Mutating a minibinder against a Lactobacillaceae metal-binding protein

The target is a metal-binding protein from Lactobacillaceae.

Target sequence: MKWSLKELEKYRNEPLRIDETLDVKVKMLDRFADRVIDIDPVKVVGTVMVDRDDVLLDVKVSGKAVVPSSRSLAPVDFPFDFDMNEIYITEESHFDRYEENETVLLLETQTVDLDEGVIDNIIAQIPMQILTESERNGQDMPTGNGWEVISEDDYTAEQEENQPIDPRLAKLKGLFPDQDQDR

Starting binder sequence: RRRRRRLRDESFTNIVRVHGVRFDGDGEPLLPEDAREYLSPRLRAARALAAVIAYLADDDDEDVESSITVTSEFDANGDLVITLRMSAYFR

A model of the two together, with the target as the first chain:
């Protein structure tokens, strides 16, 4: 869903009401497949209006995504419900109208793309660390023959109890196949 | 083009301990294949997250710094400990 600035001109005195369910899964996964496994249709409710040629978007965004655990990569449900308040300007001098705590975007194409803005804001809501419930409780740590995953808390505690060992830095050349793929 | 997003200071760490690690002729650690298969996707995920953070940040004013480090050391038992750390700091 997107609008041209020409389409929005009639909302200078009366807001455009938004009550939409956006199917953004294809666009989300095309851009952010490594960050998001899946996403349900997203509910967007609020208003768009024009003030002195600037576009003011004020909506509530709610839904659910599925995100890989930061540790195991197991799927974790991530429900979200947040406010998205964005200001779209066409002239760089219009930045001076707004405070530093306001989200102001300079449009390149004379269009407001709600789908793209919603996708960006959802991605920004996802915490850098997401764990399953068992992982938060220190359970189900991955292991294999001759190796294990350990938590940072446990390793820190071990380091504080033991005398430091002179670290021998193993060279990491060739440890990760993706380091050798790009030319 | 100027963009501001709500982002927080965050970090996460993946730590793998390898018992009885062996080395090749160049001195590189020979990890068990499944340990390597555990670490490689997580490094790719960290790089993808760093790219997302850079996309969302305003490149003109250094408001966001992110880093990915892969380090290794030997613990008190002589096991190899590999640490993948991702950090992002927002000013």
């Amino acid at each position: 869903m997107k609008w041209s600035l020409k389409e929005l001109e009639k909302y200078r005195n009366e807001p455009l009401r938004i009550d939409e369910t956006l199917d953004v899964k294809v666009k989300m996964l095309d851009r952010f497949a490594d960050r998001v496994i899946d996403i349900d249709p997203v509910k967007v409710v609020g208003t768009v209006m024009v003030d002195r040629d600037d576009v003011l978007l004020d909506v509530k965004v709610s839904g659910k995504a599925v995100v890989p655990s930061s540790r195991s990569l197991a799927p974790v449900d991530f429900p979200f419900d947040f406010d998205m308040n964005e200001i779209y300007i066409t002239e760089e001098s219009h930045f001076d109208r707004y405070e530093e705590n306001e989200t102001v975007l300079l449009l390149e194409t004379q269009t407001v793309d709600l789908d793209e803005g919603v996708i960006d804001n959802i991605i920004a809501q996802i915490p850098m660390q997401i764990l399953t419930e068992s992982e938060r409780n220190g359970q189900d740590m991955p292991t294999g023959n001759g190796w294990e995953v350990i938590s940072e808390d446990d390793y820190t505690a071990e380091q504080e109890e033991n005398q430091p060992i002179d670290p021998r830095l193993a060279k990491l050349k060739g440890l990760f196949p993706d380091q050798d793929q790009d030319r | 083009r100027r963009r501001r997003r709500r982002l927080r200071d965050e970090s996460f760490t993946n730590i793998v301990r390898v018992h009885g690690v062996r080395f090749d002729g160049d001195g590189e650690p020979l990890l068990p294949e499944d340990a390597r298969e555990y670490l490689s996707p997580r490094l790719r995920a960290a790089r993808a997250l760093a790219a997302v953070i850079a996309y969302l940040a305003d490149d003109d004013d250094e408001d966001v710094e992110s880093s990915i480090t892969v380090t290794s050391e030997f613990d008190a038992n002589g096991d190899l400990v590999i640490t993948l750390r991702m950090s992002a700091y927002f000013r």

Every structure and every effect on binding described here is a computational prediction rather than a measurement.

The first design carries P32D, and the modelled interface is about as good as at the start. In a binder loop, Pro32 rests against the target's Trp147, whereas aspartate only grazes that ring and Asn145. Proline often stacks well on aromatic rings, but this contact appears dispensable. The starting sequence remains the current lead.

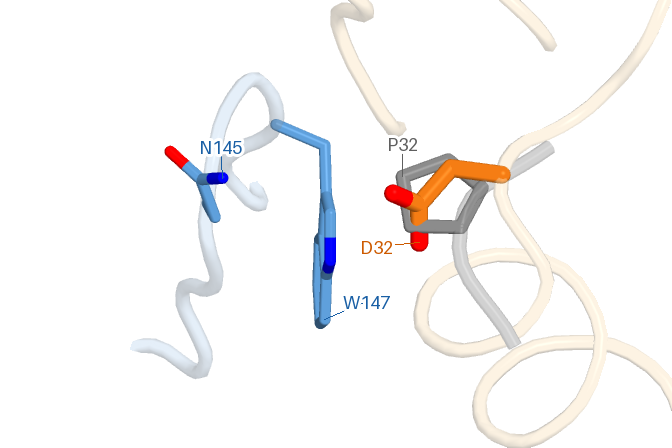
P32D beside target Asn145 and Trp147, with the old side chain in gray, the new one in orange and target residues in blue. Here and below, any dashes link polar atoms that lie close in one sampled model; the text counts only contacts that most of the models share.

E10K/N14D leaves predicted affinity essentially unchanged. Both positions lie on the binder's first strand. Lysine still touches target Met128 but lacks the glutamate's hydrogen bond to its backbone, and aspartate gives up the asparagine's bond to the backbone of target Ser70. New contacts elsewhere, including binder Val18 against target Trp147, may offset these losses.

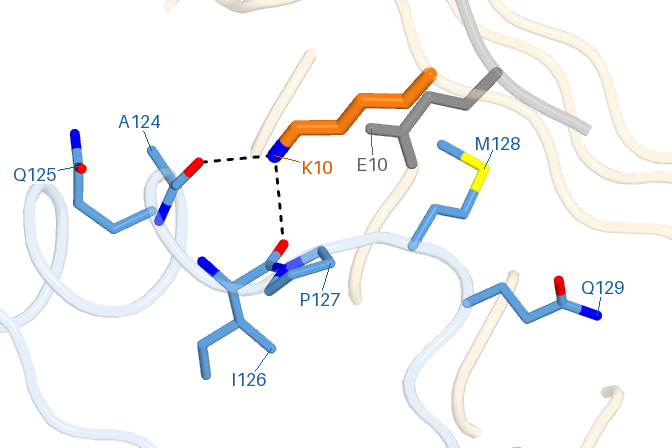
E10K alongside the target stretch from Ala124 to Gln129.

With L39I, in the binder's helix, the modelled interface holds steady. Leucine and isoleucine both lean on target Phe176, so moving the branch point of this hydrophobic side chain seems to matter little.

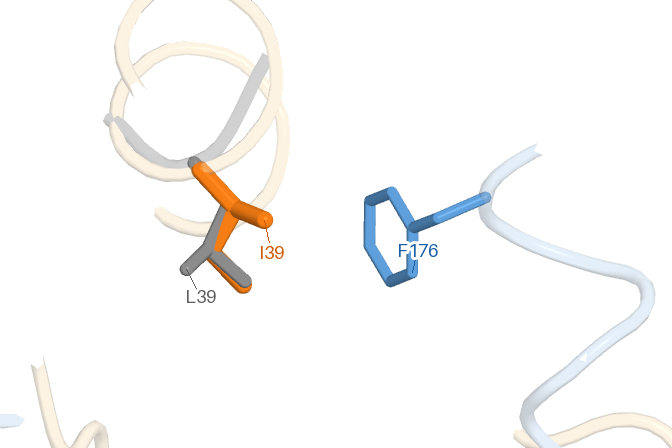
L39I next to target Phe176.

R2M/I53M is expected to have little effect on affinity. In the binder's N-terminal loop, Arg2 lies against target Phe95, while its replacement only brushes target Leu105. In the helix, Ile53 hardly reaches target Met128, and methionine finds no lasting partner. Neither mutation is kept.

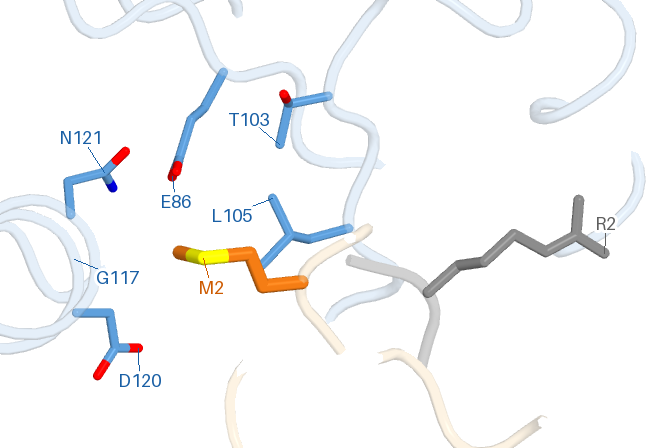
R2M with target residues including Thr103, Leu105 and Asp120, the old binder overlaid on the new pose.

Next comes F74W, on the binder's second strand, and the modelled interface neither improves nor deteriorates. Phenylalanine contacts target Arg168. The larger tryptophan instead meets target Ile165 and Leu169 and hydrogen bonds to the Leu169 backbone. Binder Glu28 and Pro29 lose contacts with the same region, so the extra bond may be part of an even trade.

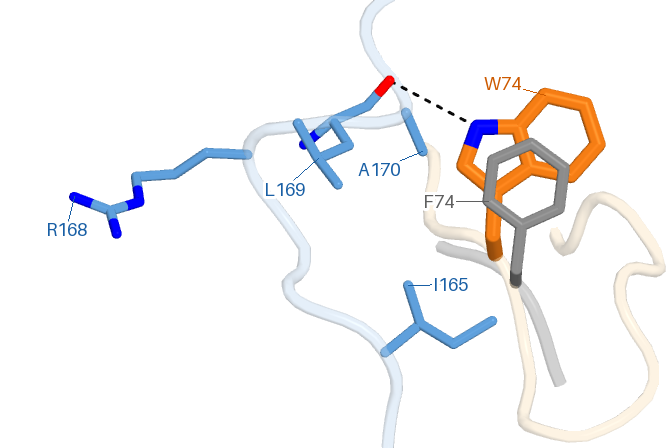
F74W among target Ile165, Arg168, Leu169 and Ala170.

H19F makes no appreciable difference to predicted affinity. This binder loop residue forms a backbone-to-backbone hydrogen bond with target Gly146, which survives the change of side chain. Phenylalanine also spreads onto target Trp147 and Glu148, without evident benefit.

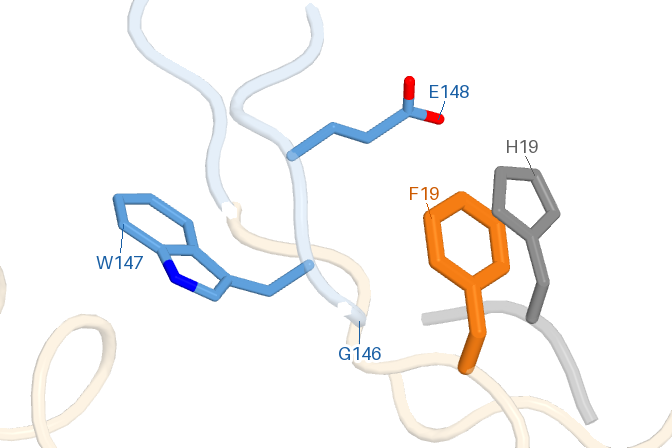
H19F beside target Gly146, Trp147 and Glu148.

L49Q is expected to enhance affinity by a large margin. From the binder's helix, leucine presses against target Arg35 and Met128. Glutamine hydrogen bonds to Arg35 and to the backbone of target Ile123 and Ile126, while also resting against Ile123. Its amide can both donate and accept hydrogen bonds, so it probably satisfies polar groups that leucine can only cover. Further along the helix, binder Arg42 gains a bond to the backbone of target Ser70. This design becomes the current lead.

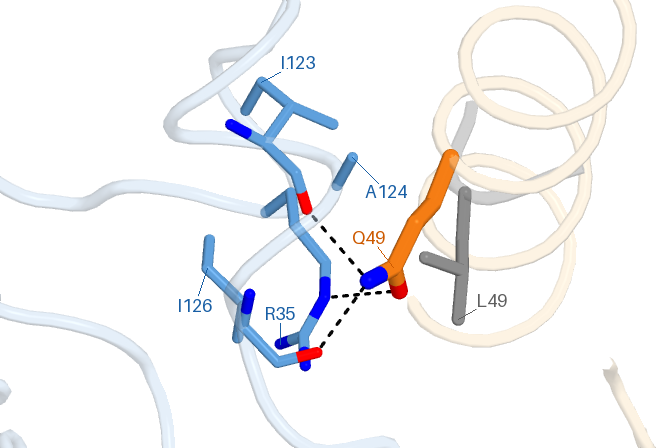
L49Q with target Arg35, Ile123, Ala124 and Ile126, the old binder overlaid on the new pose.

Adding R3H/I15L to the current lead leaves the modelled interface about level. Binder loop position 3 only skims the target as either arginine or histidine. On the first strand, Leu15 reproduces what isoleucine does, pairing with the backbone of target Ile150 and lying against Ile150, Glu152 and Tyr155.

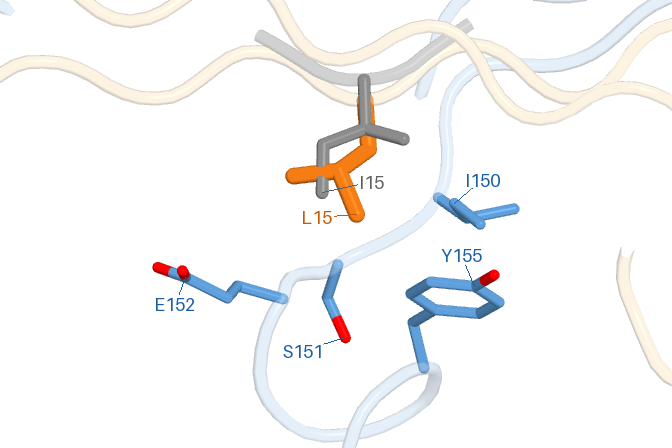
I15L against target Ile150, Ser151, Glu152 and Tyr155.

With E73N/V81L, the modelled interface deteriorates. Glu73, on the binder's second strand, hydrogen bonds to target Tyr155 and Gln159, but the shorter, neutral asparagine makes neither bond. On the third strand, leucine keeps the valine's contact with Tyr155. The lost bonds are the likelier cause, although the added bulk at position 81 cannot be ruled out because the two mutations come together.

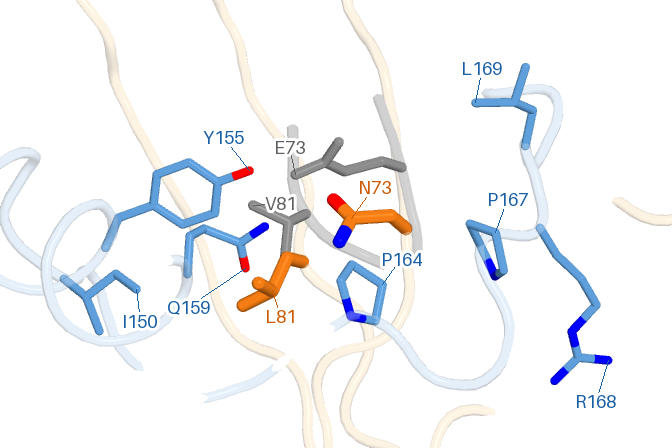
E73N/V81L with target residues including Tyr155, Gln159, Pro167 and Arg168.

R3N is expected to reduce affinity. In the current lead, this binder arginine makes only glancing contacts around target Glu100, and asparagine scarcely reaches target Thr103, so the local contacts do not explain the result. Elsewhere, binder Arg42 moves from target Ser70 to Ser72, though it is unclear whether that matters.

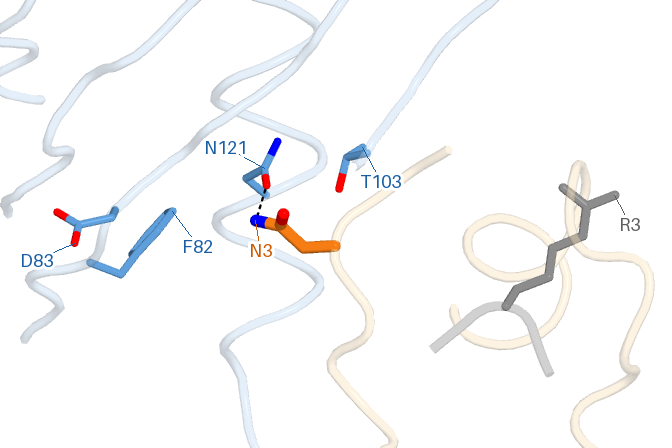
R3N with target Phe82, Asp83, Thr103 and Asn121, the old binder overlaid on the new pose.

Predicted affinity stays about the same with D34S, in the binder's helix. Aspartate and serine each hydrogen bond to target Trp147 and sit against it. A small polar side chain appears sufficient for this job, with no need for a negative charge.

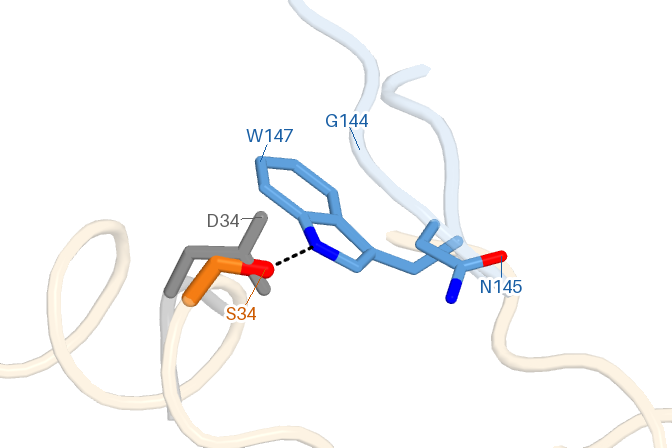
Binder mutation D34S near target Gly144, Asn145 and Trp147.

The design with D34L/Q49I is expected to reduce affinity relative to the current lead. Both binder helix positions lose their polar groups. Leu34 touches target Trp147 without the hydrogen bond, and Ile49 touches target Arg35 with none of the glutamine's bonds to Arg35, Ile123 or Ile126. The binder shifts, and its Pro32 and Ala35 come away from Trp147. The result fits the earlier advantage of glutamine over leucine at position 49, but either mutation could contribute.

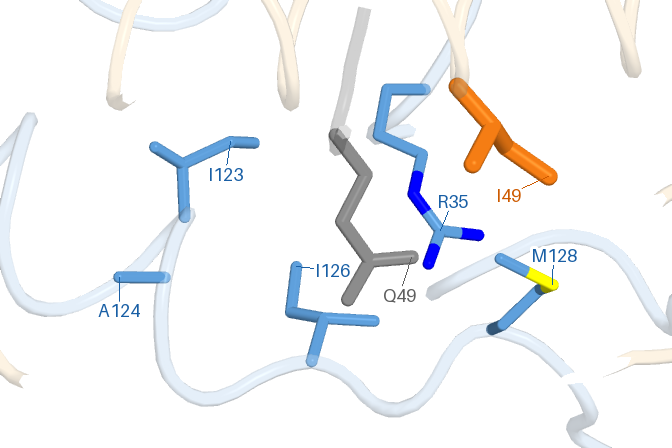
Q49I among target Arg35, Ile123, Ala124, Ile126 and Met128.

R42M/A45F changes neighboring turns of the binder's helix, and the modelled interface improves. Arg42 bonds to the backbone of target Ser70 and lies along Ser70, Arg71 and Leu73. Methionine drops the bond but retains the contacts with Arg71 and Leu73. Where Ala45 touches target Asp34 and Arg35, phenylalanine reaches target Pro68, Ser70 and Leu73, and the binder settles into a shifted pose.

A plausible reading is that the two hydrophobic side chains cover the nonpolar surface of Pro68 and Leu73 better, while removing a positive charge beside target Arg71. Neither is tested alone, so the credit belongs to the pair. Both join L49Q in the current lead.

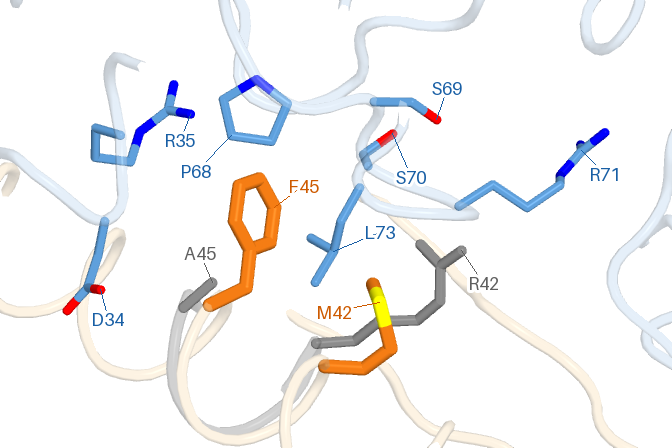
R42M/A45F with target Asp34, Arg35, Pro68 to Arg71 and Leu73, the old binder overlaid on the new pose.

R3F/A48I brings no real change in predicted affinity. In the new current lead, binder Arg3 forms a salt bridge with target Asp120, which phenylalanine exchanges for contact with target Thr103. In the helix, isoleucine meets target Asp34 just as alanine does, and an acidic partner presumably offers little reward for more hydrophobic bulk.

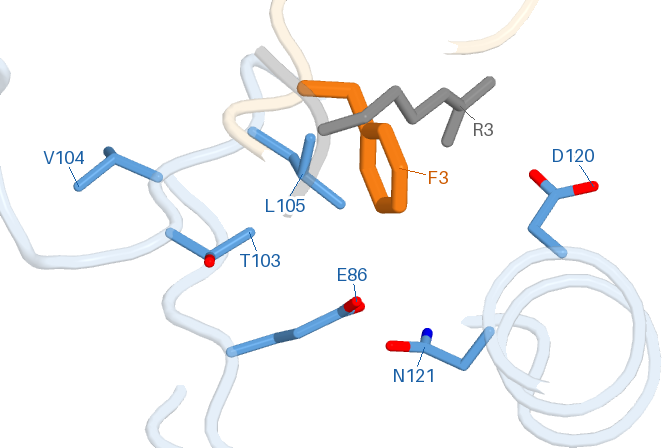
R3F, from R3F/A48I, with target residues including Thr103, Leu105 and Asp120.

On its own, R3F also leaves the modelled interface on a par with the current lead. The salt bridge to target Asp120 again gives way to contact with Thr103. This suggests that the bridge is replaceable, and that A48I hides no sizable gain or loss in the previous design.

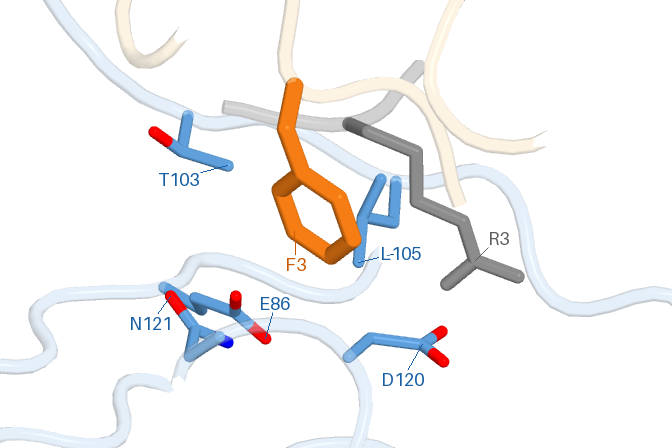
R3F alone, with target Glu86, Thr103, Leu105, Asp120 and Asn121.

L56V is expected to leave affinity much as it is. Leucine extends from the binder's helix to target Ile123 and Ala124, while the shorter valine has no stable contact with the target. That packing apparently contributes little.

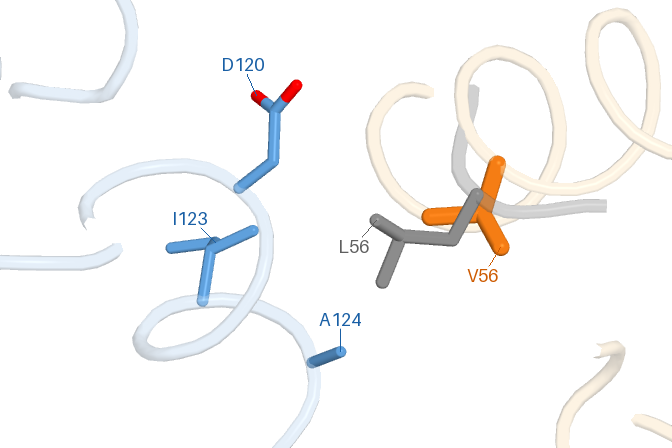
L56V opposite target Asp120, Ile123 and Ala124.

With T13L, on the binder's first strand, the modelled interface is neither better nor worse. The pose shifts, but leucine lies against target Glu152 as threonine does, and the larger side chain finds no additional partner.

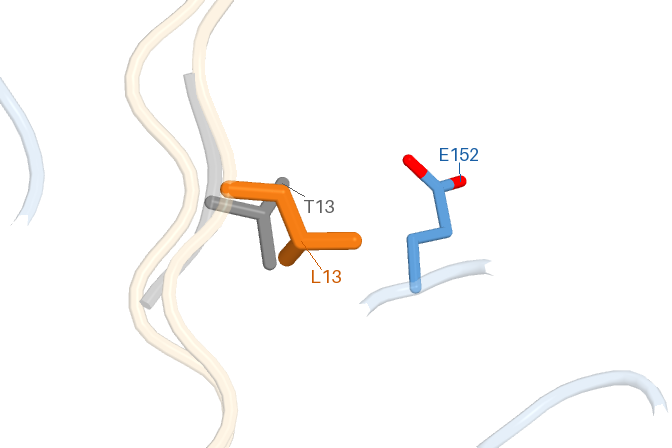
T13L beside target Glu152.

E10D/R17N, on the same strand, is roughly neutral for predicted affinity. Asp10 preserves the hydrogen bond to the backbone of target Met128. Asn17 loses the arginine's salt bridges to target Glu148 and Glu158, but keeps the backbone pairing with Glu148 and makes a further hydrogen bond to it. Strand pairing may count for more than charge here, though new bonds from binder Arg4 to the target backbone could also compensate.

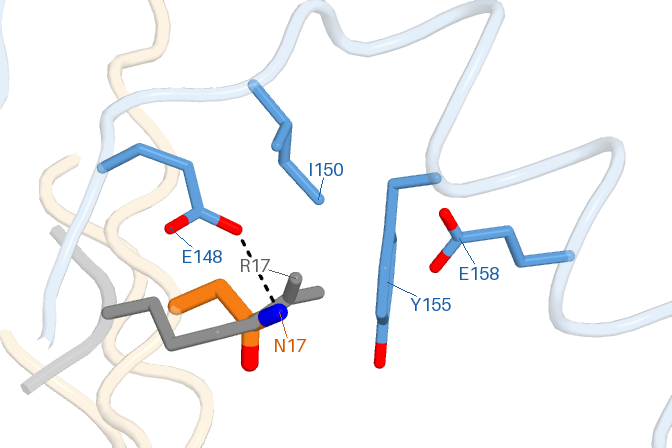
R17N with target Glu148, Ile150, Tyr155 and Glu158.

The best design overall is R42M/A45F/L49Q. Its interface is predicted with confidence, and its expected affinity is far better than that of the starting binder.

Final binder sequence: RRRRRRLRDESFTNIVRVHGVRFDGDGEPLLPEDAREYLSPMLRFARAQAAVIAYLADDDDEDVESSITVTSEFDANGDLVITLRMSAYFR

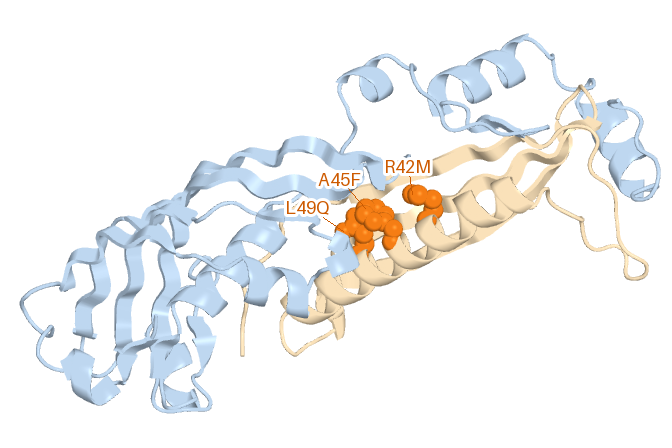
The whole final complex, with the target in pale blue, the binder in pale orange and the side chains of R42M/A45F/L49Q as orange spheres.

The predictions favor a binder whose helix matches two kinds of target surface. At binder position 49, they prefer glutamine to leucine, probably because it can hydrogen bond to target Arg35 and the nearby backbone, at Met128 in the final design. At positions 42 and 45, they favor methionine and phenylalanine together, against the target patch around Pro68 and Leu73.

The rest of the modelled interface draws on backbone pairing from binder Ile15, Arg17 and His19 to target Ile150, Glu148 and Gly146, which persists through the side chain changes tried there. Binder Asp34, Ala35 and Tyr38 gather around target Trp147, with serine serving equally well at position 34, while binder Glu73 and Val81 meet target Tyr155.

The predictions argue against making positions 34 and 49 both hydrophobic, against shortening Glu73 while enlarging Val81, and, for unclear reasons, against asparagine at position 3. Extra bulk at positions 13, 19, 48 or 74 brings no evident gain. What they favor is hydrogen bonding where the target presents polar groups and open backbone, with hydrophobic side chains over its nonpolar patch.